# Mutating a nanobody against a protein adenylyltransferase

The target was a protein adenylyltransferase, or possibly a single domain of one.

Target sequence: MYVIETLRRHGKEIRERFSVRRMGVFGSYARGDQREGSDVDILVEFDKPTFDNFMDLSIYLKDLLGKEVDLVTPNSLSPYIRPMVEKEVVWCG

Starting nanobody (VHH) sequence: EVQLVESGGRLVRTGGSLRLSCAASGFISSIFGMGWFRQAPGKEREVVAAILTRTGSTWHADSVKGRFTISRDNAKNTVYLQMNSLKPEDTAVYYCAAKAILPRTGGPVTYWGQGTQVTVSS

The site on the target combined a helical stretch, displaying hydrophobic F51, F54, M55 and I59 among D52, D56 and S58, with a strand running from V69 to V72. Nearby lay the target's D39, P49, E68, T73, N75 and S76. Numbering is sequential along each chain and follows no antibody scheme.

All structures and binding outcomes were computed, and none was measured. Each round mutated the incumbent, meaning the best design up to that point.

## Round 1: F32M+L52E

F32M+L52E was predicted to render the binder far less potent. In the starting design, F32 of CDR1 rested against target S58 and I59, while L52 of CDR2 covered target F54, M55 and S58. The variant could not be placed reliably. Burying a carboxylate on that largely nonpolar patch was a plausible cause, though the two mutations were not separated.

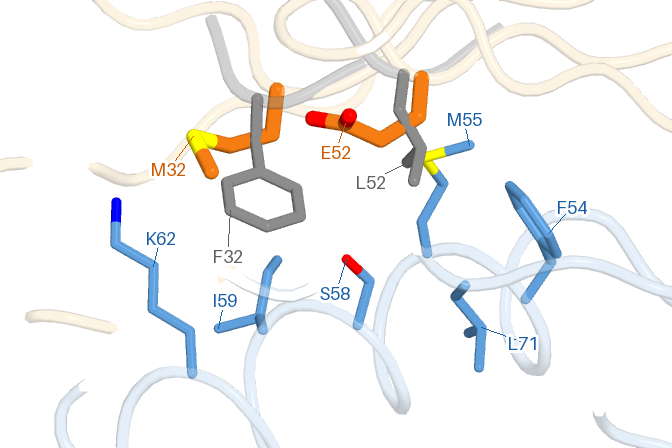
F32M+L52E is shown with old side chains in gray, new ones in orange, and target residues, including F54, M55, S58 and I59, in blue. Each close-up shows one of several predicted models, with close polar atoms joined by dashes; a bond that most other predictions lack is treated as absent in the text.

## Round 2: F32Y+G107E

Against the target, the F32Y+G107E variant performed better than the incumbent in the predictions, and replaced it. Binder Y32 lay against target M55 and I59 and added a hydrogen bond to target D56. Position 107 in CDR3 had no consistent partner before or after. Tyrosine supplied the more visible change, but neither mutation could be credited alone.

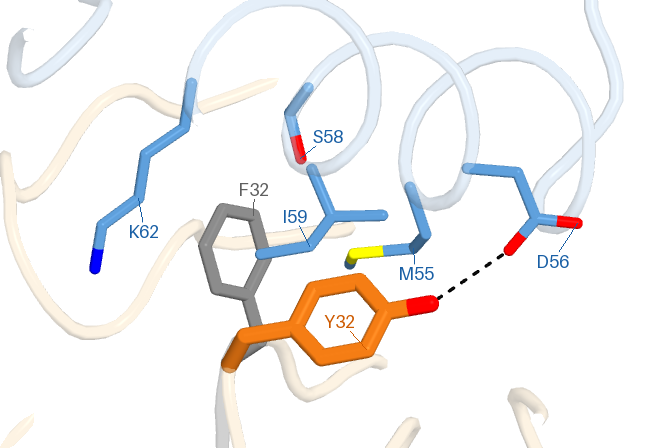
F32Y is shown beside target M55, D56, S58, I59 and K62.

## Round 3: Y32F+L52K

With Y32F+L52K, the binder was expected to bind less avidly. Restoring F32 removed the hydrogen bond to target D56. Binder K52 still reached target F54 and formed a hydrogen bond to S58, but gave up leucine's contact with target M55. One polar bond may have been poor compensation for bringing a charge into hydrophobic surroundings.

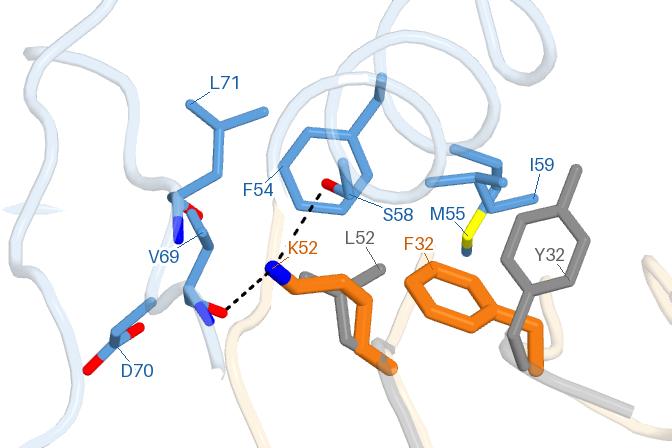
Y32F+L52K is shown near target F54, M55, S58 and I59.

## Round 4: I101V

I101V left the binder's predicted potency about the same, and was not kept. Valine, one carbon smaller, preserved this CDR3 position's contact with target I59. Binder Y32 traded target M55 for K62 and lost its hydrogen bond to D56, which suggested that this bond was dispensable.

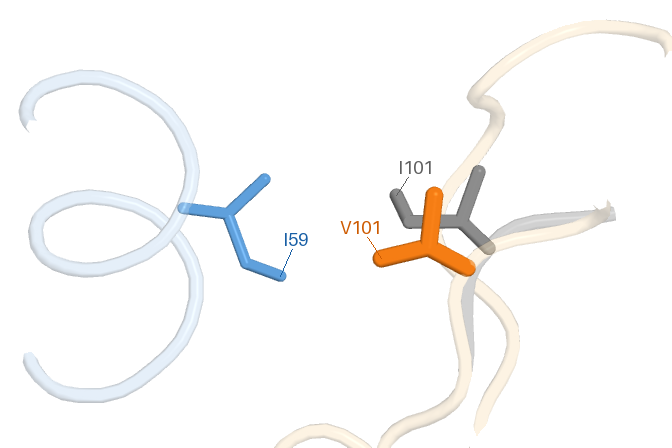
I101V is shown next to target I59.

## Round 5: K99D

The K99D variant performed far worse than the incumbent in the modelling. K99 in CDR3 had done two jobs: its hydrocarbon stem lay along target F51 and M55, and its charged tip formed salt bridges with target D52 and D56. With aspartate, no dependable complex emerged. A short, negative side chain probably sacrificed the packing while repelling both acids.

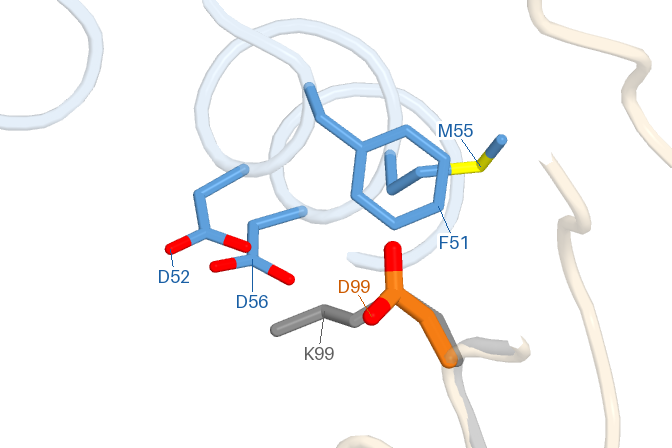
K99D, laid onto the earlier design's pose, is shown with target F51, D52, M55 and D56.

## Round 6: R54G+K99G

With R54G+K99G, the binder was predicted to hold the target far less avidly. Binder R54 had leaned on target E68 and paired with its charge. Two glycines removed both that side chain and the lysine bridging target D52 and D56, and the binding arrangement became uncertain. Lost charge pairing, lost packing and looser loops could all have contributed.

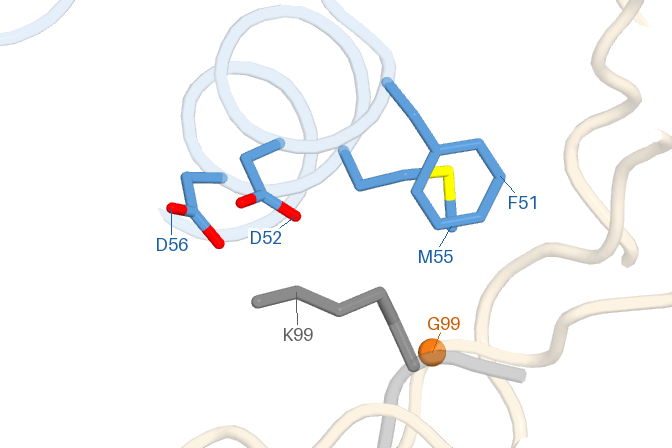
K99G is shown among target F51, D52, M55 and D56.

## Round 7: W59Y

W59Y rendered the modelled binder less potent. Tyrosine at this CDR2 position touched the same target residues as tryptophan: P49, F54 and T73. Its smaller ring may have covered them less fully. Other contacts shifted too, including the loss of a hydrogen bond from binder K65 to the backbone of target N75.

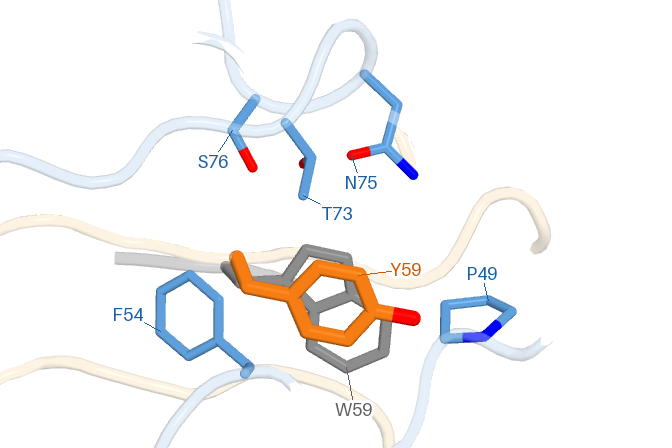
W59Y is shown with target P49, F54, T73, N75 and S76.

## Round 8: G33L

Against the target, the G33L variant was computed to perform worse than the incumbent. G33 in CDR1 had only grazed target M55, whereas leucine pressed on target F51, and the binder adopted a different pose. The original arrangement probably had no room for a bulky side chain here.

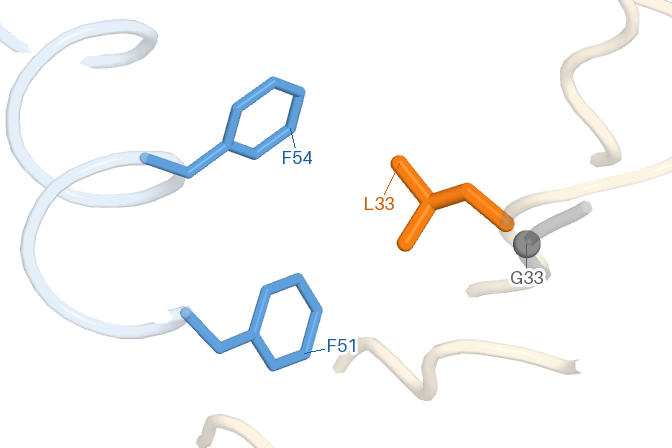
G33L is shown with target F51 and F54, the old binder laid onto the new pose.

## Round 9: L52S+K99R

With L52S+K99R, far less avid binding was predicted, and no trustworthy pose was found. Serine lacked the nonpolar bulk that binder L52 had set against target F54, M55 and S58. Arginine retained the positive charge suited to target D52 and D56, but its broader tip may have fitted poorly. Either mutation, or both, could have been responsible.

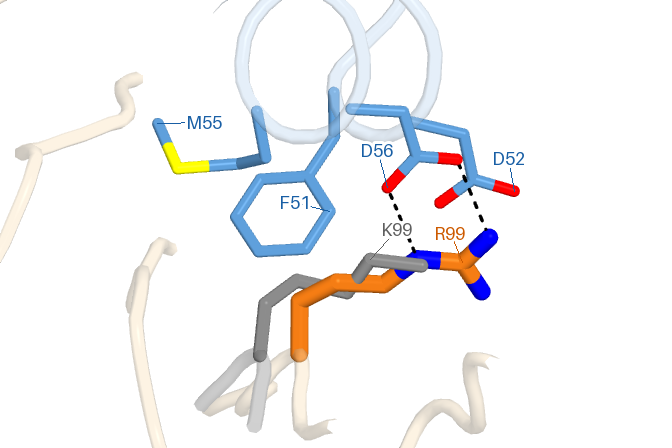
K99R is shown near target F51, D52, M55 and D56.

## Round 10: G35A

G35A made the binder less potent in the predictions. The added methyl group turned a glancing contact between this CDR1 position and target F51 into direct packing, but binder A50 and A97 both lost touch with that ring. Glycine seemed to provide the space that let the ring settle among several binder residues.

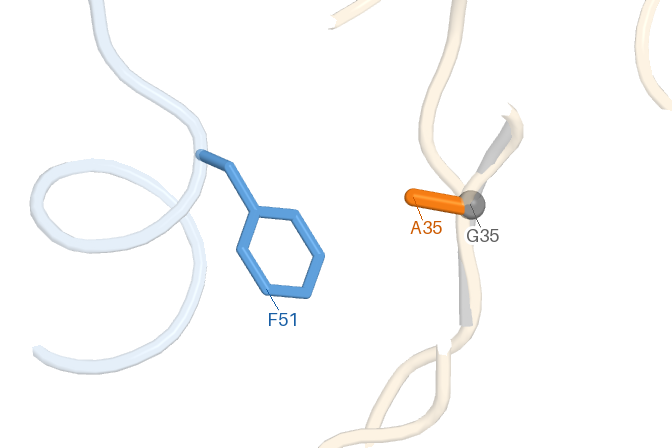
G35A is shown beside target F51.

## Round 11: Y32L+S57Y

The Y32L+S57Y variant fared far worse than the incumbent in the calculations. Binder Y32 had engaged target M55, I59 and D56, while S57 in CDR2 had hydrogen-bonded to target D70 and the backbone of L71. The variant gave no reliable binding geometry. Losing an aromatic ring at the helix and crowding the strand with another were both possible causes.

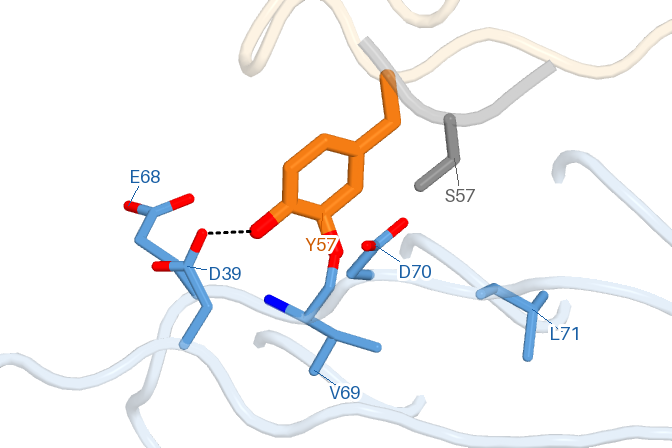
S57Y is shown with target D39, E68, V69, D70 and L71.

## Round 12: R54K

With R54K, the binder was expected to bind much as before, so the incumbent stayed. Lysine still rested on target E68, although arginine's salt bridge to it disappeared. A long, positive side chain near this acidic loop apparently sufficed without that particular bridge.

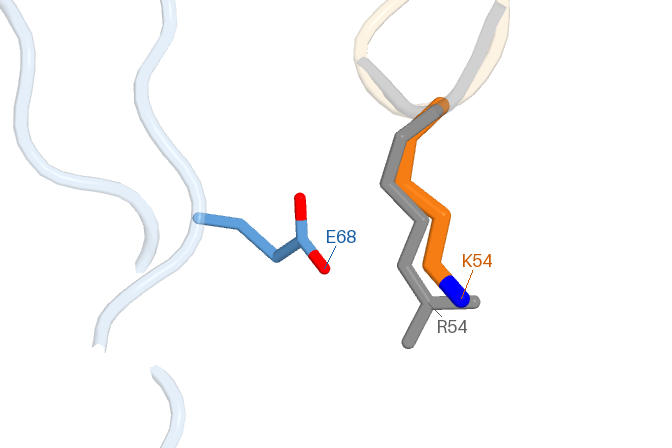
R54K is shown next to target E68.

## Round 13: I51S+T55E

I51S+T55E was predicted to leave the binder far less potent. Binder T55 had lain against target D70 and hydrogen-bonded to the backbone of V69. Glutamate lost that bond and scarcely reached D70, perhaps through repulsion between the acids. Binder position 51 only brushed target M55 in either form, so any cost of serine there more likely came from weaker support for CDR2.

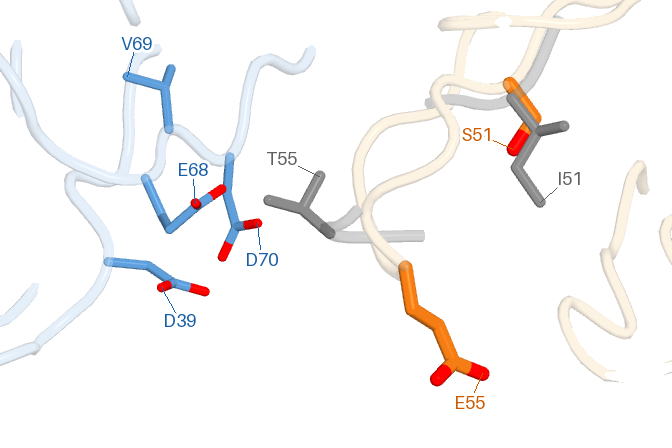
I51S+T55E is shown with target D39, E68, V69 and D70.

## Round 14: W59S

Against the target, the modelled W59S variant performed worse than the incumbent. Serine kept contact with target F54 and gained a backbone hydrogen bond to S76, but no longer covered target P49 or T73. Together with W59Y, this pointed to a preference for tryptophan's broad surface.

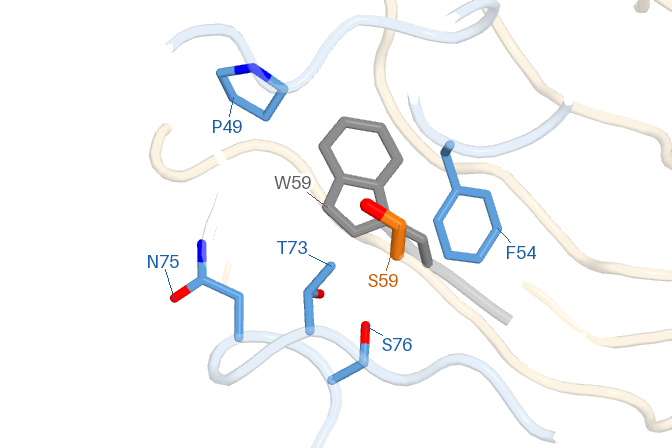
W59S is shown near target P49, F54, T73, N75 and S76.

## Round 15: T58N

With T58N, the binder was predicted to bind more avidly, and became the incumbent. Binder T58 had made a backbone hydrogen bond to target S76, which asparagine merely skimmed. Elsewhere, binder R54 gained a salt bridge to target D39, binder W59 exchanged target T73 for T50, and binder V47 left target F51. CDR2 may have settled differently, but the contacts did not clearly explain the gain.

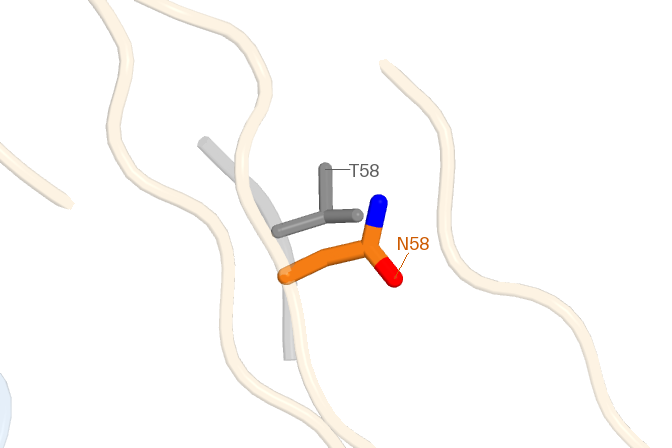
T58N is shown with no target residue close enough to be drawn.

## Round 16: Y32F+L52F

Y32F+L52F rendered the binder more potent by computation, and both mutations were carried forward. Binder F52 retained leucine's contacts with target F54, M55 and S58 and extended to L71, spanning helix and strand. Binder F32 sat against target S58 and I59, without the hydrogen bond to D56.

Y32F had also appeared in the unfavorable pairing with L52K. The contrast suggested that a large hydrophobic residue at binder position 52 mattered, although L52F was never tried alone.

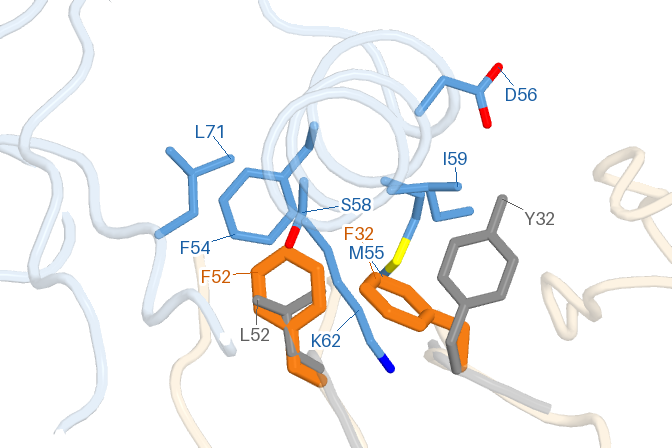
Y32F+L52F is shown among target F54, M55, S58, I59 and L71.

## Round 17: T55V+T110P

The T55V+T110P variant was predicted to perform far worse than the incumbent. Valine preserved the contact with target D70 but lacked threonine's hydroxyl, and binder R54 lost its hydrogen bond to the backbone of target V69. Proline gave up T110's marginal contacts with target F51 and D52 and may have distorted CDR3. These modest contact changes did not account for so large a drop.

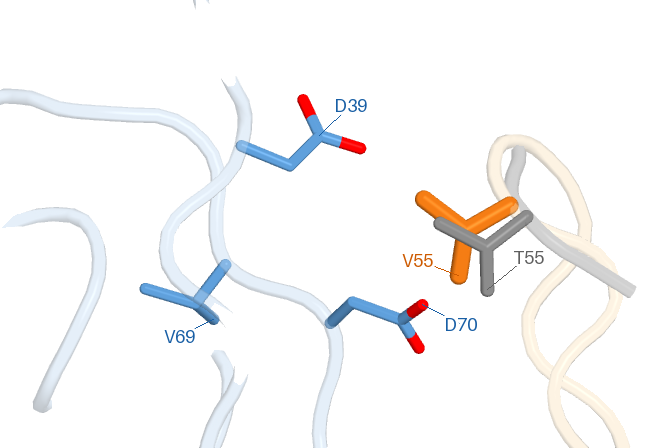
T55V is shown beside target D39, V69 and D70.

## The final design

The best design came from round 16 and carried L52F+T58N+G107E relative to the start, position 32 having returned to phenylalanine. It was predicted to bind far better than the starting nanobody, and its interface was modelled with confidence.

Final sequence: EVQLVESGGRLVRTGGSLRLSCAASGFISSIFGMGWFRQAPGKEREVVAAIFTRTGSNWHADSVKGRFTISRDNAKNTVYLQMNSLKPEDTAVYYCAAKAILPRTGEPVTYWGQGTQVTVSS

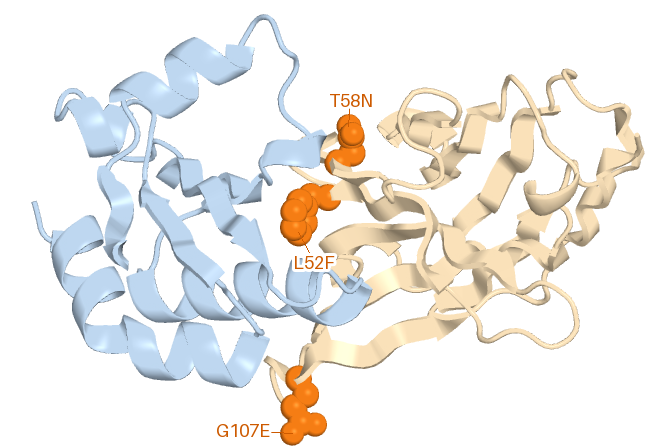
The whole final complex is shown with the target in pale blue, the binder in pale orange, and side chains that differ from the start as orange spheres.

## What this target wanted from a binder

The predictions favored hydrophobic coverage of the target's helix. The best design placed phenylalanine at binder position 52, over target F54, M55 and L71, and tryptophan at 59, over target P49, F54 and T73. An aromatic residue at binder 32 and isoleucine or valine at 101 served target I59. Binder F37, A50 and A97 surrounded target F51, with glycine preferred at binder 33 and 35.

Around this core, the predictions favored partners for the target's acids: lysine at binder 99 for D52 and D56, arginine or lysine at binder 54 near E68, and the binder's small, polar T55 and S57 beside D70. Asparagine was preferred at binder 58, for unclear reasons.

The changes to avoid were an acid at binder 99, a smaller residue at 59, and added bulk at 33 or 35. Paired mutations also argued, less directly, against charged or small polar residues at binder 52, a large ring at 57, and the combinations I51S+T55E and T55V+T110P.